Engineer: The target is pseudoazurin from Vibrio: MKKYLLLVSLLLQSTSLIAQEHKIKMLDFGKDGGMVFEPGFIAAEPGDKITFIPTTSGHFVRSSLVPNGATEWLSTMDEEYSITVEKEGVYVYYCPPHLSMAMLGVIQVGKASGKIQVTEKMKSFNRRQIMNKQRIWSYLEQVEWTEK

The starting binder is: DRRRIIRILEILKERLQRIERRIQRELYRAQEEGEDSDEIRILARRLFIVKAMKHYVQEELERLESQ

Folding the sequences together gives this model.
Amino acid sequence: MKKYLLLVSLLLQSTSLIAQEHKIKMLDFGKDGGMVFEPGFIAAEPGDKITFIPTTSGHFVRSSLVPNGATEWLSTMDEEYSITVEKEGVYVYYCPPHLSMAMLGVIQVGKASGKIQVTEKMKSFNRRQIMNKQRIWSYLEQVEWTEK
Amino acid sequence: DRRRIIRILEILKERLQRIERRIQRELYRAQEEGEDSDEIRILARRLFIVKAMKHYVQEELERLESQ
């Protein structure tokens, strides 16, 4: 009896490695202030689905940074937009009409490396943000880096 | 009366949406054309105010329509 319960438990654990869906709201007002993606940072795994919800109007999604080999993102205004993330690393995205207001977010997919290179690229991107200039850094701090 | 207030708020909401769209276009253009940070900051503040006003009008409409 206990043998079968352990075997079933192990089988259930292996079948629970199902891809997750992460929902991110596009908001005029959220916990992090005005013009936000909420949550602003998420950790995902390869194969997970990211769905952007146009909770308030006037927003869409464009990638600023994707890992090597990953497809860049671009949605249309007010689209409920879904992507599957396959490549490990750091994704940075934003709402183009609200770039200067730092309407942006960060997704870590699996292991993230190249902290120095990502940080340098995001310094350049951060020059485009006139308001809330600290926001991107507060999200990047949440990344768990594999230094190699 | 309540119906008249609702109509006034609906008109205000429409006007705020028109102002919002105009400011949004100006901000997007300024971002793309690399305008100075002072102009972008002014436009962003105006946009935030208009969006906040529109939000409050919408909440009041929902309150009145749920009675």
């Amino acid at each position: 009896m206990k043998k079968y319960l352990l075997l079933v438990s192990l089988l259930l654990q292996s079948t629970s490695l199902i891809a997750q869906e992460h929902k991110i709201k596009m908001l005029d007002f959220g916990k992090d202030g005005g013009m936000v993606f909420e949550p602003g940072f998420i950790a995902a795994e390869p194969g997970d689905k990211i769905t952007f919800i146009p909770t308030t109007s006037g927003h869409f999604v464009r990638s600023s940074l994707v890992p090597n080999g990953a497809t860049e993102w671009l949605s249309t205004m007010d689209e409920e937009y879904s992507i599957t993330v396959e490549k490990e690393g750091v994704y940075v995205y934003y709402c183009p009409p609200h770039l200067s207001m730092a309407m942006l977010g960060v997704i870590q997919v699996g292991k993230a490396s190249g902290k120095i290179q990502v940080t340098e690229k995001m310094k350049s991107f951060n020059r485009r943000q006139i308001m809330n200039k600290q926001r991107i850094w507060s999200y990047l701090e949440q990344v768990e880096w594999t230094e190699k | 009366d309540r119906r008249r207030i609702i109509r006034i708020l609906e008109i205000l909401k429409e006007r705020l949406q028109r102002i919002e769209r105009r400011i949004q276009r100006e901000l997007y253009r300024a971002q793309e054309e690399g305008e100075d940070s002072d102009e972008i900051r002014i436009l962003a503040r105006r946009l935030f105010i208009v969006k906040a006003m529109k939000h409050y009008v919408q909440e009041e409409l929902e309150r009145l329509e749920s009675q």

Analyst: Nothing here comes from a binding experiment; every structure and outcome is a computed prediction.

Engineer: The first round edits the binder with Y28S+L47S. Is that predicted to be harmful or helpful?

Analyst: Neither, apparently, so the start remains the running best. Binder Y28 rests against target P96 and P97, and L47 against target M101; the serines only graze target P97 and M35. Binder L27 now reaches M101 and Q24 gains contacts, which may compensate.

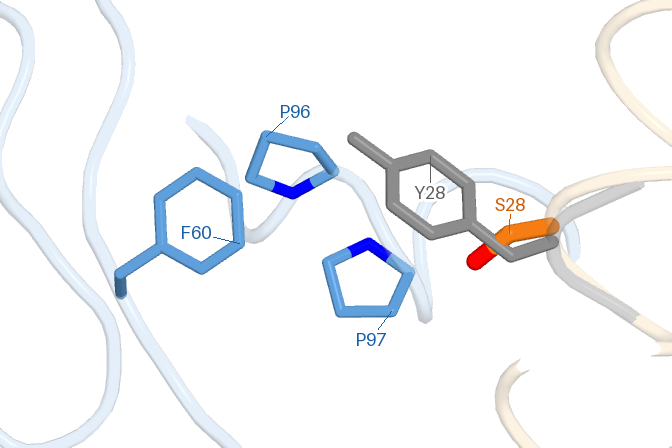
Y28S beside target F60, P96 and P97, with the old side chain gray, the new one orange and target residues blue. The close-ups each come from a single predicted structure, whose polar contacts are dashed; a bond that most other predictions lack is treated as absent in the text.

Engineer: Tell me whether I11G+S37D leaves predicted binding better or worse than the running best.

Analyst: Better, and both edits carry forward. Binder position 11 has no lasting target contact either way, and position 37 lies against target I130 as serine or aspartate. The contacts don't explain the gain.

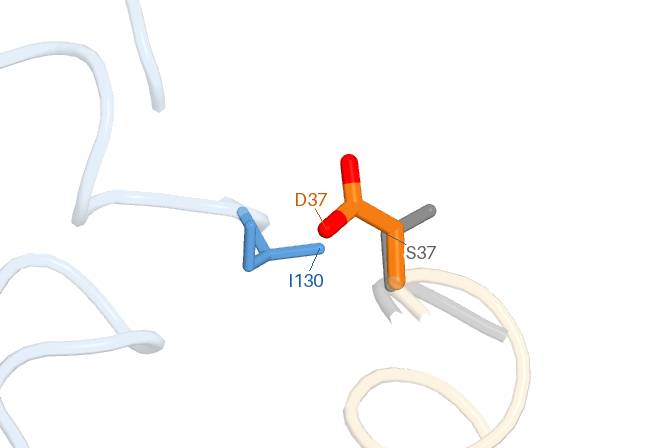
S37D beside target I130.

Engineer: Is K51T a neutral change as far as modelled binding goes?

Analyst: No, it's detrimental, and we keep lysine. Binder K51, on the second helix, lies along target D28, F29 and M35 and forms a salt bridge with D28. Threonine touches the same residues but is short and uncharged, so the lost bridge is the likely cost.

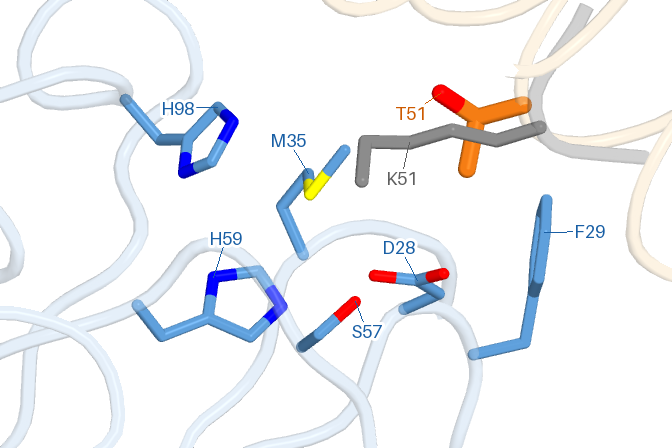
K51T near target D28, F29 and M35.

Engineer: Does E32D+D37I+I40F+K51H compromise predicted recognition of the target?

Analyst: Yes, severely, so it's discarded. The binder can no longer be placed reliably, leaving no new contacts to read. Beforehand, binder E32 skims target R128, D37 and I40 touch target I130, and K51 pairs with target D28. Histidine would probably lose that pairing, but any of these edits could contribute.

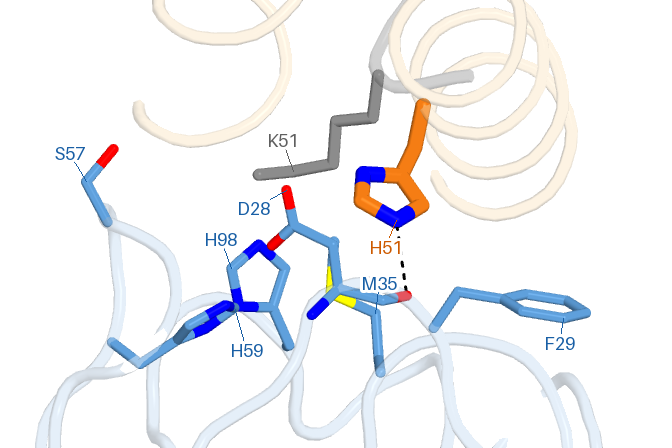
K51H near target D28, F29 and M35.

Engineer: Is A44E expected to harm or help?

Analyst: It apparently does great harm, and alanine stays. Binder A44, on the second helix, sets its methyl group against target M101. With glutamate, no dependable complex emerges. I infer that a longer, charged side chain fits poorly against this nonpolar spot.

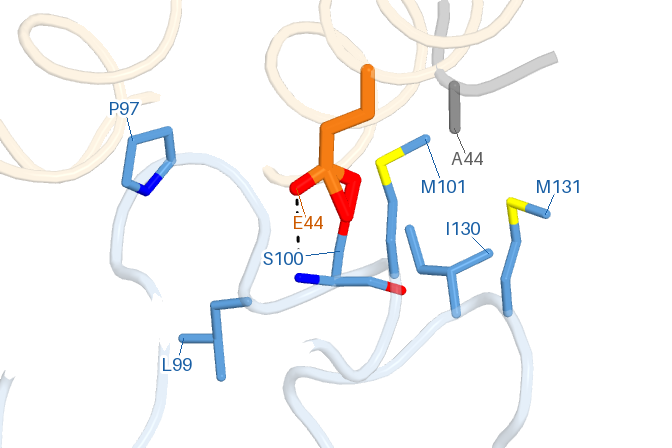
A44E near target M101, I130 and M131.

Engineer: Does Q31Y come out better or worse than the running best in predicted binding?

Analyst: Far worse, so it's dropped. Binder Q31, on the first helix, hydrogen bonds to the backbone of target P96 and S100 and to the S100 side chain. With tyrosine, the binding arrangement becomes uncertain. A bulky ring probably cannot reproduce the way glutamine's amide both donates and accepts hydrogen bonds here.

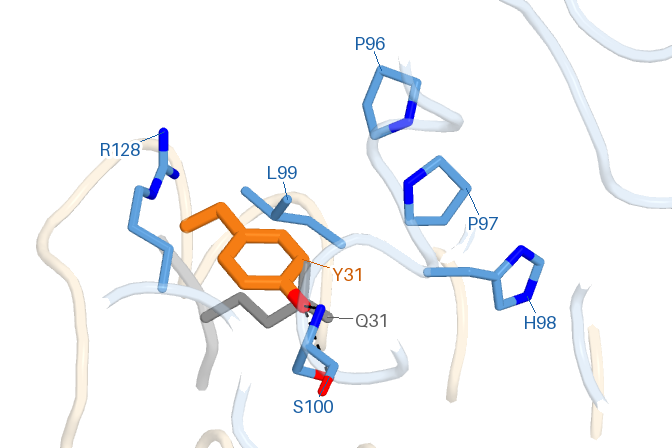
Q31Y near target P96, P97 and S100.

Engineer: Is Y28L+A52W neutral for predicted binding?

Analyst: Yes, about neutral, and the running best stands. Leucine at binder position 28 covers target P96 and P97 as tyrosine does, and tryptophan at 52 touches target F29 as alanine does. Binder Q24 shifts a backbone hydrogen bond from target P97 to G58. Both edited positions seem to have some latitude in size.

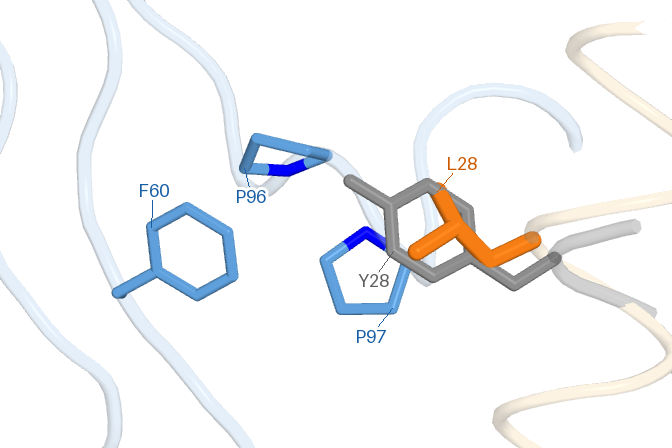
Y28L beside target F60, P96 and P97.

Engineer: Does Q24E+Q31M compromise recognition in the model?

Analyst: Yes, badly, and neither edit is kept. Binder E24 retains glutamine's hydrogen bond to target H98 but loses the one to the P97 backbone. Binder M31 touches target S100 and R128 without Q31's hydrogen bonds, and binder Y28 comes away from the target prolines. Losing amides that suit exposed backbone is a plausible cause, though their shares can't be separated.

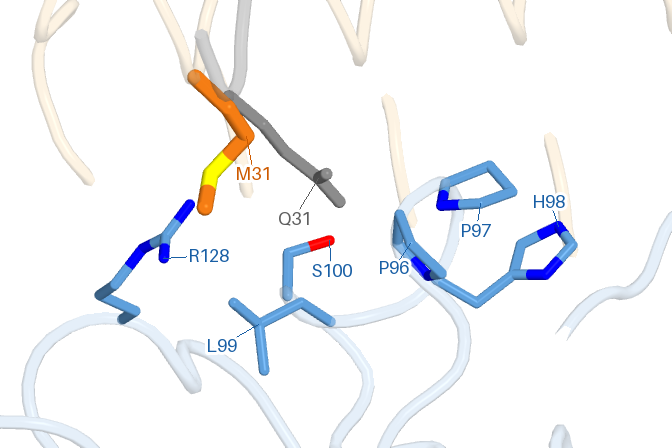
Q31M near target P96, S100 and R128.

Engineer: Is K51F+A52V predicted to be harmful or helpful?

Analyst: Very harmful, apparently, so both are set aside. The running best has binder K51 bridging to target D28 and A52 against target F29; the variant has no trustworthy placement. Phenylalanine cannot make a salt bridge, which fits the K51T result, although valine may add to the damage.

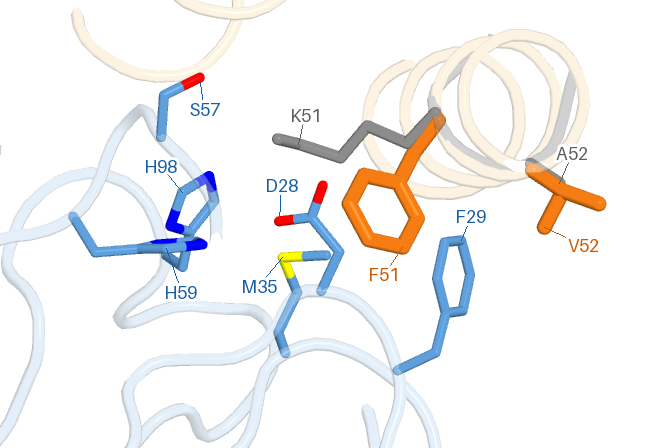
K51F+A52V laid onto the earlier design's pose, near target D28, F29 and M35.

Engineer: Tell me whether Y28V+Q31L+R45K+A52K leaves expected binding better or worse.

Analyst: Much worse, and none of it is kept. Binder L31 touches target L99 and R128, giving up Q31's hydrogen bonds. Binder V28 keeps target P97 but loses P96, K45 lacks arginine's faint contact with target M131, and K52 still meets target F29. Binder F48 also slides from target F29 toward M35. I suspect Q31L, given Q31Y, but it isn't isolated.

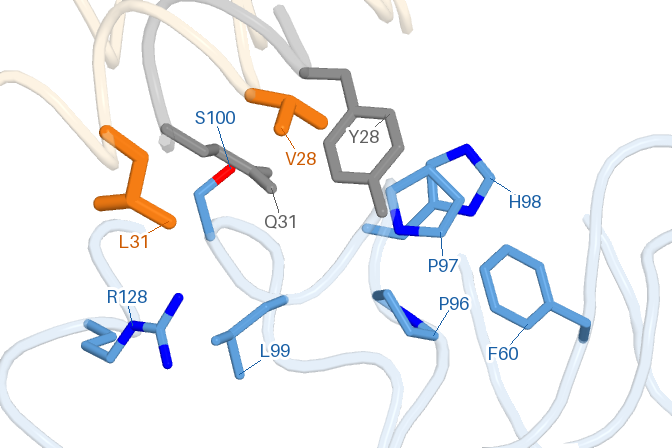
Q31L and Y28V near target P96, P97, L99 and R128.

Engineer: Is F48L a neutral change for computed binding?

Analyst: No, it's beneficial, and it joins the running best. Binder F48, on the second helix, lies against target F29 and G34. Leucine keeps F29 and trades G34 for M35 and M101. A smaller, branched side chain seems to settle among those methionines better than a flat ring.

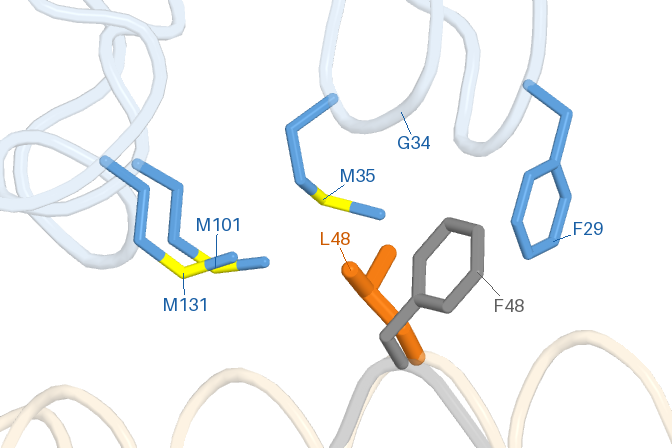
F48L among target F29, G34, M35 and M101.

Engineer: Does E20A+Q24N+L43I+H55A compromise predicted recognition?

Analyst: No, recognition improves, and the whole set carries forward. E20A removes a negative charge near target D28, plausibly easing repulsion. Binder N24 keeps the hydrogen bond to target H98 and bonds to the backbone of G58 in place of P97. H55A gives up contacts with target D28, F29 and T56, while binder position 43 stays off the interface. Binder K51 and K54 gain hydrogen bonds to target S57, and L47 meets target M35. No single edit can take the credit.

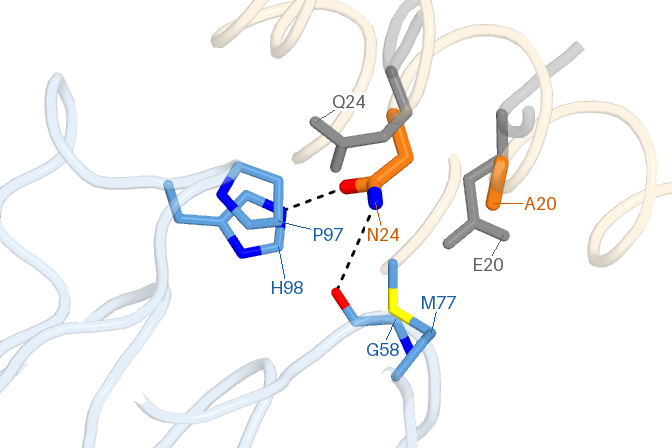
Q24N and E20A, with target G58, P97 and H98.

Engineer: Does the model find L27I+Y28F harmful or helpful?

Analyst: Neither, apparently, so the running best is unchanged. Binder L27 only brushes the target around H98 and M101, whereas isoleucine rests on M101. Binder F28 covers target F60, P96 and P97 just as tyrosine does, suggesting the hydroxyl adds little on this nonpolar patch.

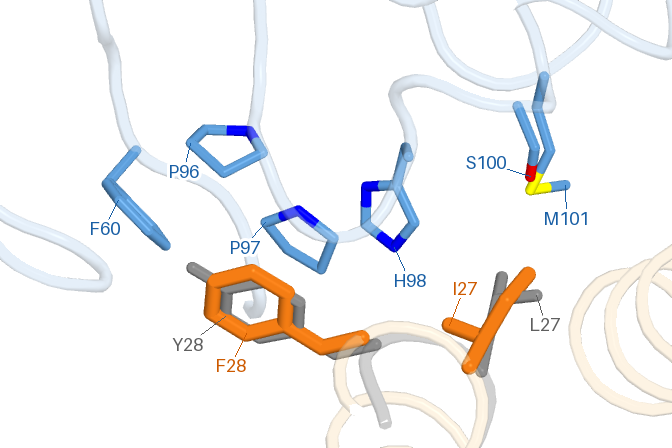
Y28F and L27I near target F60, P96, P97 and M101.

Engineer: With L47F, is predicted binding better or worse than the running best?

Analyst: Worse, and leucine stays. Binder L47 touches target M35; phenylalanine also reaches target H98 and M101, but binder K51 loses its contact with M35. The ring may crowd its neighbor, so a wider footprint need not mean a better fit.

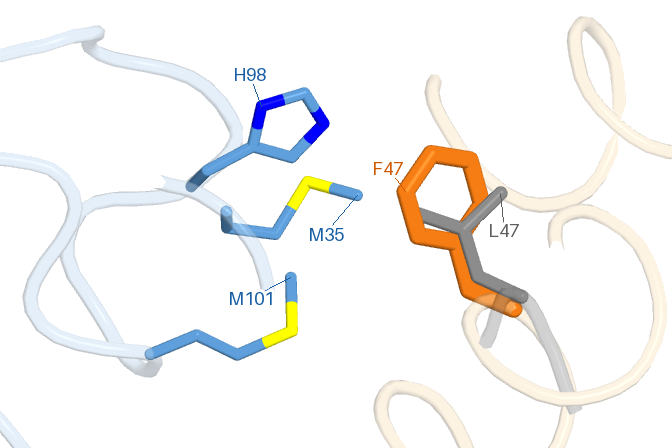
L47F near target M35, H98 and M101.

Engineer: Is Q31V neutral as far as predicted binding goes?

Analyst: No, it's strongly detrimental, and it's dropped. Binder Q31 here hydrogen bonds to the backbone of target P96, P97 and S100, plus the S100 side chain. Valine scarcely reaches S100, and binder N24 loses its bond to target G58. With both smaller and larger replacements faring poorly, glutamine's reach and amide appear to be what matter.

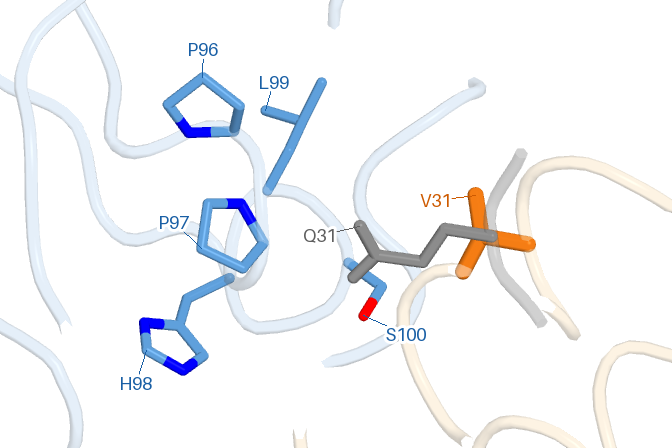
Q31V near target P96, P97 and S100.

Engineer: Does N24Y compromise modelled recognition of the target?

Analyst: Yes, recognition suffers, so asparagine stays. Tyrosine leans on target M77 and P97 but forfeits binder N24's hydrogen bonds to target G58 and H98. Binder Q31 gains a bond to the target L99 backbone, apparently too little to compensate. This site seems to prefer a compact polar group.

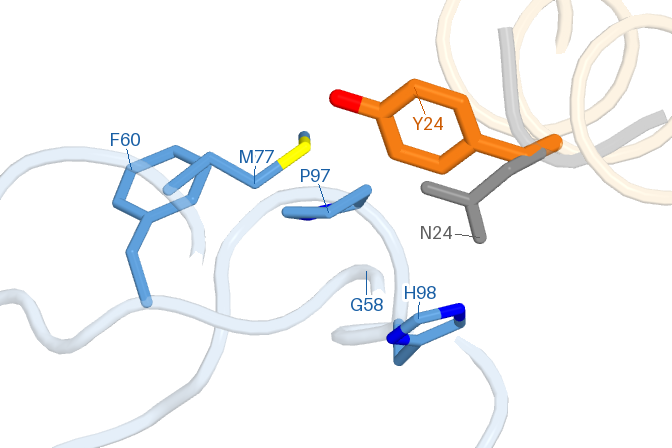
N24Y near target G58, M77, P97 and H98.

Engineer: Is L27Y+Y28M predicted to be harmful or helpful?

Analyst: Very harmful, apparently, and neither is kept. Binder Y27 goes beyond leucine's light touch, pressing on target H98 and M101 and hydrogen bonding to S100. Binder M28 keeps target P97 but loses F60 and P96. Although binder R41 gains contacts with target I130 and M131, N24 and Q31 lose bonds to the target backbone. The new ring may displace the first helix, but methionine could share the blame.

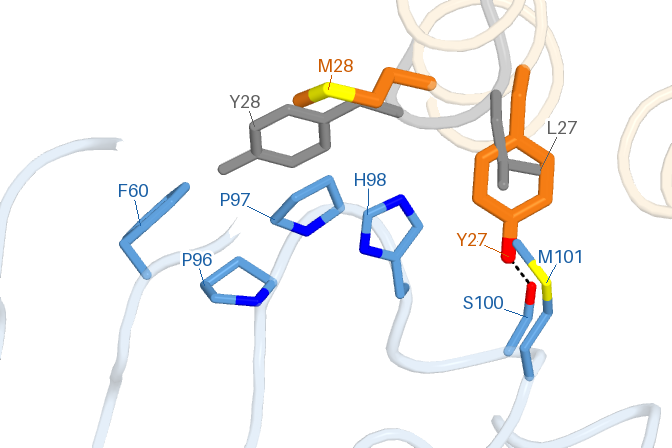
L27Y and Y28M near target F60, P97, S100 and M101.

Engineer: Which design is best overall?

Analyst: The one combining I11G+S37D, F48L and E20A+Q24N+L43I+H55A, predicted to bind far better than the start: DRRRIIRILEGLKERLQRIARRINRELYRAQEEGEDDDEIRIIARRLLIVKAMKAYVQEELERLESQ

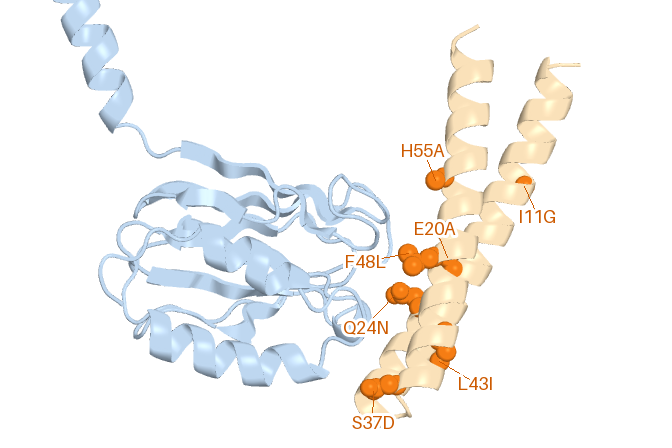
The whole final complex, target pale blue and binder pale orange, with side chains that differ from the start as orange spheres.

Engineer: What does this target want from a binder?

Analyst: The predictions favor polar anchors around a closely fitted nonpolar center. On the binder's first helix, that means glutamine at 31 for target P96, P97 and S100, and an amide such as asparagine at 24 for target G58 and H98. On the second, it means lysine at 51 to pair with target D28, alanine at 44 against target M101, and leucines at 47 and 48 by target M35, with 48 also meeting F29 and M101.

Binder positions 37 and 40 cover target I130, while E32 pairs with target R128 and K54 bonds to target S57. Binder position 28 covers the target prolines but appears fairly tolerant, as does 52.

The predictions argue against replacing binder Q31 or K51, putting glutamate at 44, or placing aromatic rings at 24, 47 or 48. A ring at 27 and an acidic side chain at 20 also look unfavorable, though that evidence comes only from combined edits.